Biochemist: The target is metazoan BolA: MAAETELELEIKKKLTDQLEPTHIELKDISGGCGKSFEVLIVSEKFKDKPLLERHRLVNGILSEEIKLLHAFSQKTYTPEQWHKMNN

The starting antibody Fv, numbered sequentially along its heavy (H:) and light (L:) chains, is: VH: EVQLVQSGAEVKKPGESLKISCKGSGYSFTSRVIGWVRQMPGKGLEWMGDILLSSGYATYSEKFKVQVTISADKSISTAYLQWSSLKASDTAMYYCARAELVSSRTYSIYFAYWGQGTLVTVSS VL: DIVMTQTPLSLSVTPGQPASISCRSSQSPLYSNGDKNLHWYLQKPGQSPQLLIYKVSERASGVPDRFSGSGSGTDFTLKISRVEAEDVGVYYCSQRRATRITFGQGTKVEIK

Predicted complex (target, then binder):
Amino acid sequence: MAAETELELEIKKKLTDQLEPTHIELKDISGGCGKSFEVLIVSEKFKDKPLLERHRLVNGILSEEIKLLHAFSQKTYTPEQWHKMNN
Amino acid sequence: EVQLVQSGAEVKKPGESLKISCKGSGYSFTSRVIGWVRQMPGKGLEWMGDILLSSGYATYSEKFKVQVTISADKSISTAYLQWSSLKASDTAMYYCARAELVSSRTYSIYFAYWGQGTLVTVSS
Amino acid sequence: DIVMTQTPLSLSVTPGQPASISCRSSQSPLYSNGDKNLHWYLQKPGQSPQLLIYKVSERASGVPDRFSGSGSGTDFTLKISRVEAEDVGVYYCSQRRATRITFGQGTKVEIK
Repeated sequence: MAAETELELEIKKKLTDQLEPTHIELKDISGGCGKSFEVLIVSEKFKDKPLLERHRLVNGILSEEIKLLHAFSQKTYTPEQWHKMNN
Repeated sequence: EVQLVQSGAEVKKPGESLKISCKGSGYSFTSRVIGWVRQMPGKGLEWMGDILLSSGYATYSEKFKVQVTISADKSISTAYLQWSSLKASDTAMYYCARAELVSSRTYSIYFAYWGQGTLVTVSS
Repeated sequence: DIVMTQTPLSLSVTPGQPASISCRSSQSPLYSNGDKNLHWYLQKPGQSPQLLIYKVSERASGVPDRFSGSGSGTDFTLKISRVEAEDVGVYYCSQRRATRITFGQGTKVEIK
């Protein structure tokens, strides 16, 4: 397992703890600098929320961590949406 | 190598405050998370919560969320468990444990190394 | 909350005989992304818990190969192929699904 930065661990812990995802991926899109991330989150807590509301929720959870990033993007799905995309 | 040393046994009265500690030594490349686990006399293990030492971000079991505070001092690799007002029902053994990740995909942990425990006795 | 149910709660074993402990979870700790969030701990008399098996079937460092873990879905098993005196203690399964870690009630293993 490659070493993760403390920021990566914190982002994962916060998202996992508050969104209870069934699937989460955090990808460093900066070529290893640890300053730009894409997150993919699958959670029942996104049910009945439009995309903008989902993104506000995630941004709220990570409000302090995002300040340390050059770029941050997110893909948010319910488990039902995720299942349809992968079957 | 990796060791967790907890503060000594405590004897307290209901209503008193208490802060117990868990100091780590050695290095785990994959994780800097300390969990707290309660074991009441003659009972099984209960997860109370855990903390990421680097940031101080703590996660709590719903049962314990309003009963205790989990904190850390990363400069001395120490986690703390604290009560503002102890109850007799808080009498138990308290373990700290250092976590490792199941994978890089999610923040899922298991407790690879355990402290020796701190016995807390609360009696009127 | 996810409930972890162990059976039996107490097990008395003749030295050299096999032992089997079952752990059932109310929801599967096996994520579709391949993460296996089912672990086993041993607490010997008067000692702290110690990691025994992690990720369903992986033995922790120093754990003899007479210990094995298996399972799928919601049903998991810890087997000891030949019980020895140093194997006495309480065995706990645990899981993390969502954010909550829960333990089974424990299975006390004794030599008879």

Structural biologist: All the structures and binding outcomes we discuss are computed, not measured.

Biochemist: What happens in the first trial, L:Y31Q?

Structural biologist: Predicted binding is improved, making this the current lead. The CDR-L1 tyrosine only grazes BolA's Pro21 and Thr22, and glutamine grazes just Pro21. Such marginal contacts don't explain the gain.

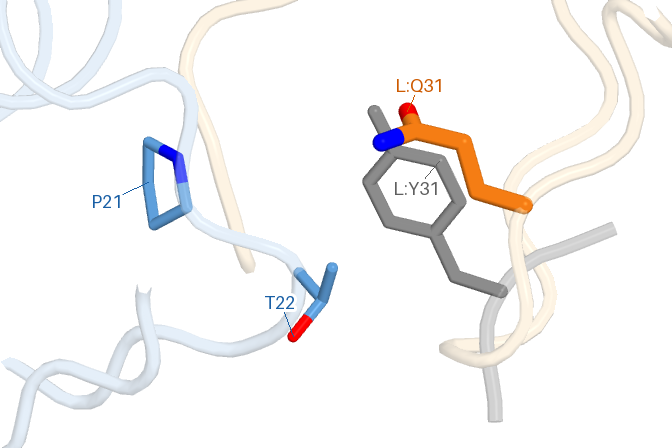
L:Y31Q beside BolA's Pro21 and Thr22, with the old side chain gray, the new one orange and target residues blue. Throughout, dashed lines are the polar contacts of just the one model drawn; the text follows the consensus of the predictions, so the two can differ.

Biochemist: What about H:Y107D with L:T99Y?

Structural biologist: The calculation strongly disfavors the pair. In the current lead, H:Tyr107 in CDR-H3 lies against BolA's helical residues Leu9, Lys12, Lys13 and Thr16 and hydrogen-bonds to Lys13, while L:Thr99 meets Thr16 and Asp17. The mutant has no reliable binding arrangement. Losing the ring's broad coverage may matter, but either mutation could be responsible.

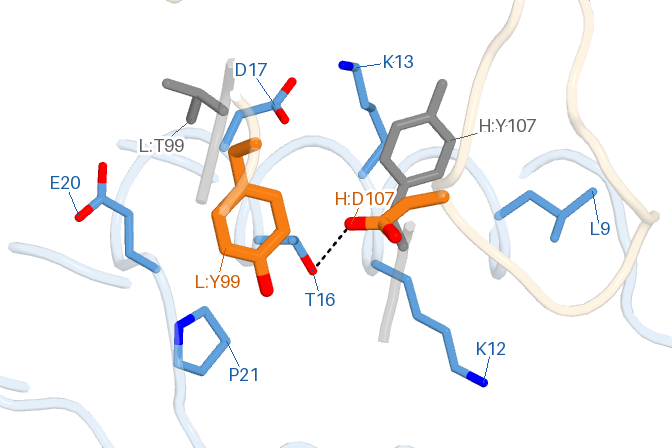
H:Y107D and L:T99Y with BolA's Leu9, Lys12, Lys13, Thr16 and Asp17.

Biochemist: And H:R32K together with H:V33K?

Structural biologist: Predicted binding is far weaker. In CDR-H1, H:Arg32 forms a salt bridge with BolA's Glu6, and H:Val33 brushes Leu9. The double mutant cannot be placed confidently. Lysine keeps the arginine's charge, but may be a poor replacement for valine beside a hydrophobic leucine.

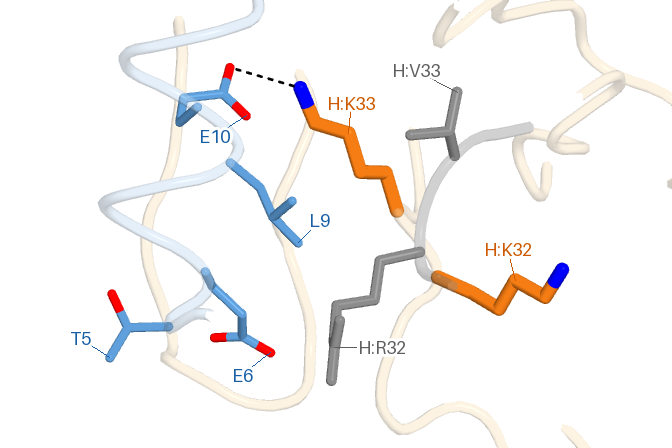
H:R32K and H:V33K near BolA's Glu6 and Leu9.

Biochemist: How does H:Y57R fare?

Structural biologist: It is expected to hurt badly. H:Tyr57 in CDR-H2 rests against BolA's Lys13 and Lys14, and with arginine no dependable complex emerges. A ring can lie along the lysines' hydrocarbon stems, whereas another positive charge may be repelled.

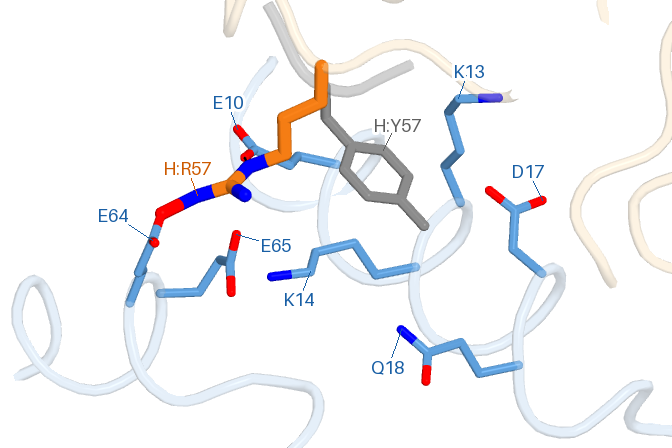
H:Y57R with BolA's Glu10, Lys13, Lys14 and Asp17.

Biochemist: What if H:Y57T is paired with H:S55N?

Structural biologist: Predicted binding is greatly reduced. H:Ser55 normally sits against BolA's Glu10, and the mutant's position is uncertain. Threonine probably cannot cover the two target lysines as tyrosine does, though this trial doesn't separate the mutations.

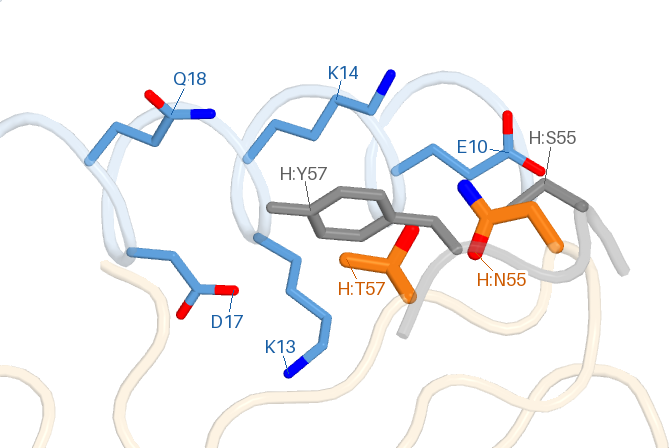
H:Y57T and H:S55N near BolA's Glu10, Lys13 and Lys14.

Biochemist: In CDR-L3, what do L:R96Y and L:T99K do?

Structural biologist: Predicted binding is essentially unchanged, so neither is kept. L:Tyr96 skims BolA's Thr16 as the arginine does, and L:Lys99 retains Asp17 but loses Thr16. Elsewhere, L:Ala98 leaves the target's Glu20 while H:Arg32 gains contacts with Glu4 and Leu9, perhaps balancing the losses.

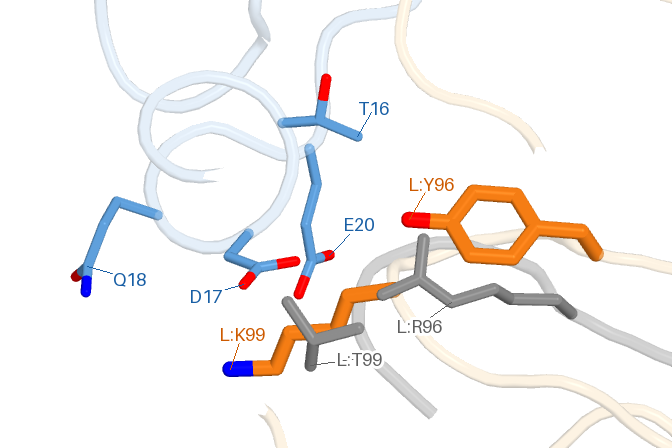
L:R96Y and L:T99K beside BolA's Thr16, Asp17 and Glu20.

Biochemist: And H:Y57D?

Structural biologist: It is disfavored by the calculation. Aspartate still touches BolA's Lys13, but loses Lys14 and brings a negative charge close to Glu10 and Asp17. Since both charges fare poorly here, I infer that this mixed-charge patch prefers a neutral aromatic ring.

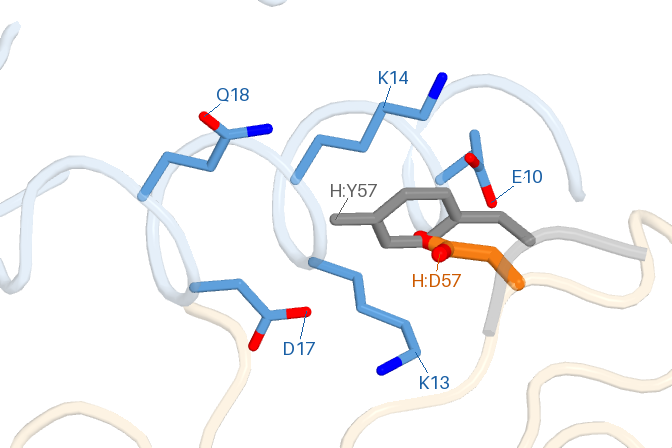
H:Y57D among BolA's Glu10, Lys13, Lys14 and Asp17.

Biochemist: What comes of H:L52N with H:S104N?

Structural biologist: Much weaker predicted binding. H:Leu52 nestles against BolA's Leu9, Glu10 and Lys13, and H:Ser104 makes a backbone hydrogen bond to Lys12. The mutant gives no trustworthy geometry. A polar amide may spoil the leucine's nonpolar packing, though either mutation could contribute.

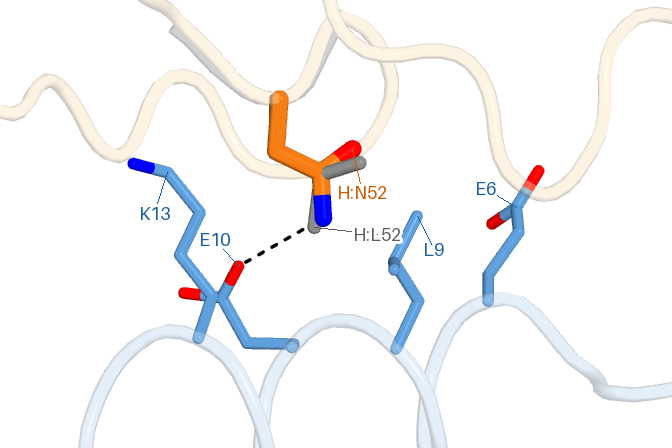
H:L52N with BolA's Leu9, Glu10 and Lys13.

Biochemist: How about H:V33I plus H:T106S?

Structural biologist: The calculation favors them, and both join the current lead. Isoleucine, one carbon larger, settles against BolA's Leu9, which valine hardly reaches. Serine gives up threonine's packing against the target's Ile24, only skimming it and Lys12. H:Arg32 also gains contacts with Leu9 and the Glu4 backbone, while H:Ser55 leaves Glu10. Better coverage of Leu9 is a plausible reason, but neither mutation is tested alone.

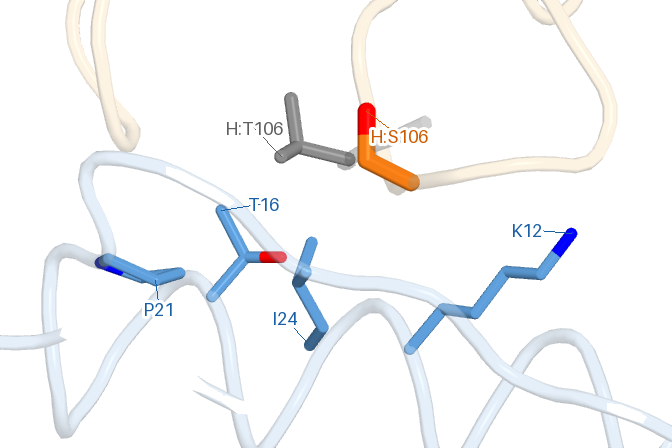
H:T106S near BolA's Lys12 and Ile24.

Biochemist: What do H:I33W and L:N33Q do together?

Structural biologist: They are expected to hurt considerably. Tryptophan reaches BolA's Leu9 and Lys13, but H:Tyr107 loses its Leu9 contact and Lys13 hydrogen bond, suggesting crowding. Meanwhile, L:Asn33 packs against and hydrogen-bonds to the target's His23, whereas glutamine finds no stable partner. New hydrogen bonds elsewhere, to BolA's Glu10 and Thr22, apparently don't compensate.

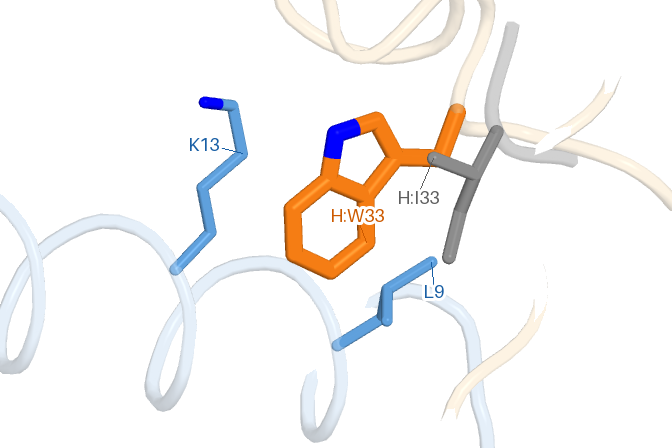
H:I33W beside BolA's Leu9 and Lys13.

Biochemist: And H:L52H?

Structural biologist: Predicted binding is reduced. Histidine keeps leucine's partners and adds a hydrogen bond to BolA's Glu6, but H:Arg32 loses its hold on Glu4 and Leu9. Burying a more polar side chain may cost more than the new bond returns, which would also fit the asparagine trial.

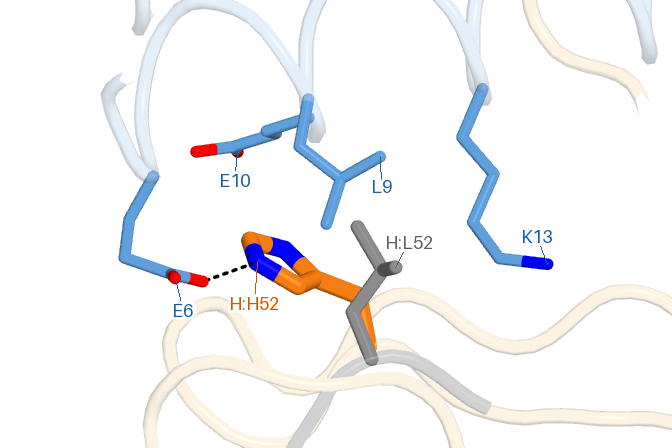
H:L52H with BolA's Glu6, Leu9, Glu10 and Lys13.

Biochemist: What happens with H:Y57I and H:Y107N?

Structural biologist: That pair is heavily disfavored by the calculation. Together, the tyrosines span BolA's helix from Leu9 to Asp17 and hydrogen-bond to Lys13 and Asp17. Without them, no convincing complex is predicted. The smaller replacements probably cannot supply that combination of flat surface and polar tip.

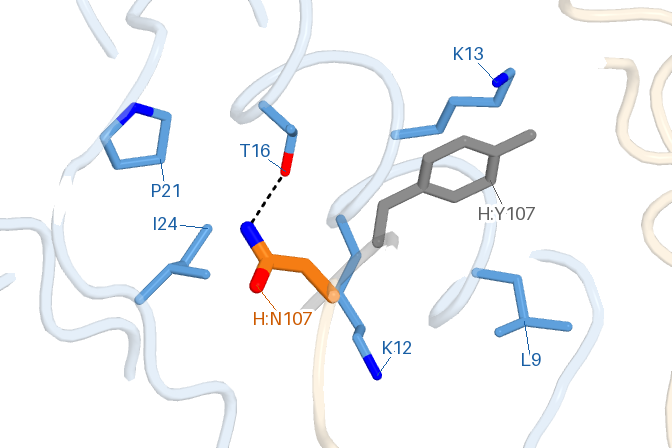
H:Y107N near BolA's Leu9, Lys12, Lys13 and Thr16.

Biochemist: What does H:A58E do?

Structural biologist: It weakens predicted binding. Alanine just brushes BolA's Lys13, and glutamate makes no lasting contact despite its complementary charge. H:Arg32 again loses the target's Glu4 and Leu9, but polar contacts appear elsewhere, including a salt bridge from H:Arg105 to Glu25, so the cause is unclear.

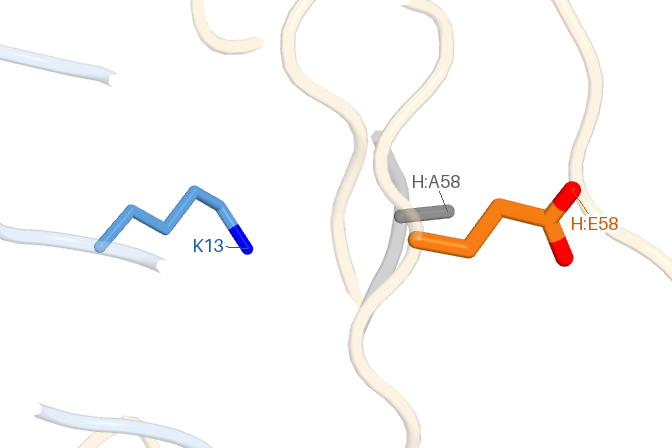
H:A58E beside BolA's Lys13.

Biochemist: How does H:S104G turn out?

Structural biologist: It is expected to hurt. The backbone hydrogen bond to BolA's Lys12 survives, and H:Ser106 adds another, but H:Arg32 loses Glu4, and both it and H:Tyr107 lose Leu9. Glycine may loosen CDR-H3 and unsettle neighboring packing.

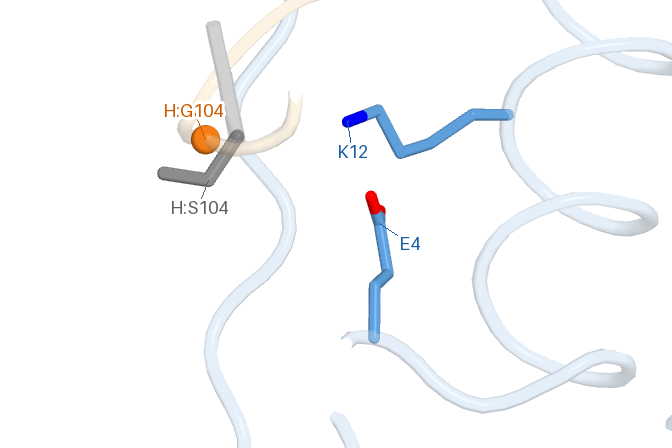
H:S104G with BolA's Glu4 and Lys12.

Biochemist: And H:S104P combined with H:R105N?

Structural biologist: Predicted binding is weaker. Proline also preserves the bond to BolA's Lys12. H:Arg105 lightly touches the target's Lys12, Ile24, Glu25 and Leu26, while asparagine reaches only Ile24 and Glu25, and L:Asn33 stops packing against His23. Altered loop shape or the lost charge might be responsible.

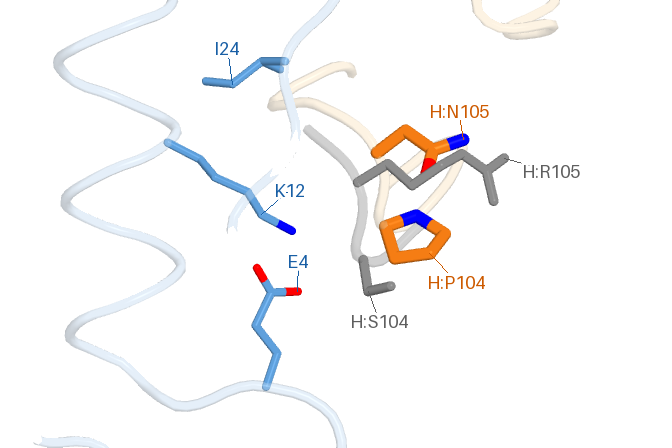
H:S104P and H:R105N near BolA's Glu4, Lys12 and Ile24.

Biochemist: What about H:S54Y with L:R96Q?

Structural biologist: Predicted binding is stronger, and this becomes the current lead. Tyrosine lies against BolA's Glu6 as serine does, perhaps offering more surface, while glutamine drops arginine's faint contact with Thr16. H:Asp50 and H:Tyr57 gain backbone hydrogen bonds to the target's Lys13 as H:Thr59 loses its bond there, and H:Ser55 regains Glu10. Neither mutation can take sole credit.

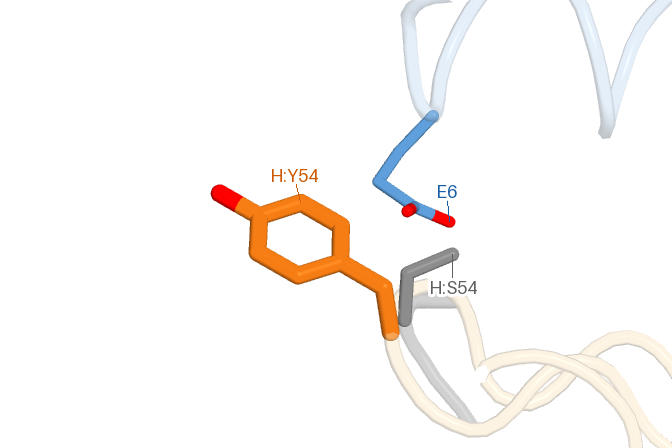
H:S54Y beside BolA's Glu6.

Biochemist: And H:L101Q?

Structural biologist: Predicted binding stays about the same, so leucine remains. Glutamine trades packing against BolA's Leu9 for hydrogen bonds to Glu4 and Lys12, and H:Arg32 gains a salt bridge with Glu4. The polar gains seem to offset the hydrophobic loss.

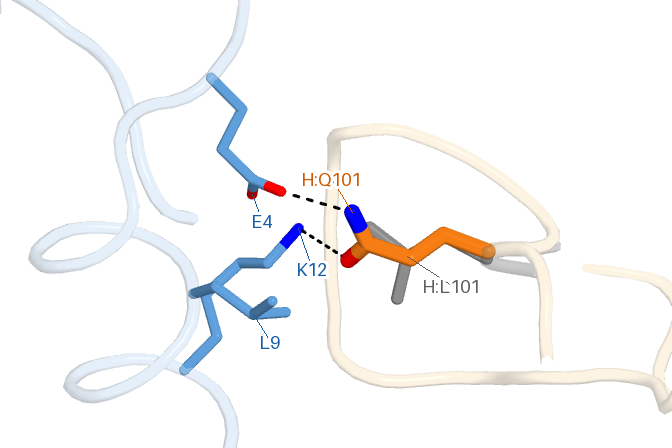
H:L101Q with BolA's Glu4, Leu9 and Lys12.

Biochemist: Which design is best overall?

Structural biologist: The one carrying H:V33I, H:S54Y, H:T106S, L:Y31Q and L:R96Q. Its predicted binding is far stronger than the starting antibody's, and its interface is modelled with confidence. Its sequence is: VH: EVQLVQSGAEVKKPGESLKISCKGSGYSFTSRIIGWVRQMPGKGLEWMGDILLYSGYATYSEKFKVQVTISADKSISTAYLQWSSLKASDTAMYYCARAELVSSRSYSIYFAYWGQGTLVTVSS VL: DIVMTQTPLSLSVTPGQPASISCRSSQSPLQSNGDKNLHWYLQKPGQSPQLLIYKVSERASGVPDRFSGSGSGTDFTLKISRVEAEDVGVYYCSQQRATRITFGQGTKVEIK

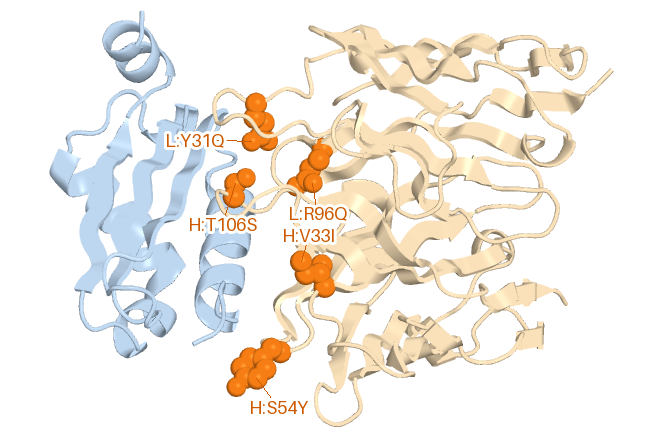
The whole final complex, with BolA pale blue, the antibody pale orange and the mutated side chains as orange spheres.

Biochemist: So what does BolA want from a binder?

Structural biologist: The predictions favor close coverage of its helix from Glu6 to Asp17. That means aromatic rings at H:Tyr57 and H:Tyr107 along the target's lysines, and medium-sized aliphatic side chains at H:Ile33 and H:Leu52 around its Leu9. Salt bridges complete that surface, from H:Arg32 to BolA's Glu6 and from H:Asp50 to its Lys13. On the light chain, L:Asn33 offers a short amide to the target's strand at His23, and L:Arg100 pairs with its Glu20.

The predictions also favor keeping H:Ser104, accommodate a ring at H:Tyr54, and accept glutamine in place of H:Leu101. They argue against replacing H:Tyr57 with a charged residue, H:Leu52 with a polar one, or H:Ala58 with glutamate. With less certainty, because those mutations come in pairs, they discourage shrinking H:Tyr107 or putting a charged or very bulky side chain in place of H:Ile33.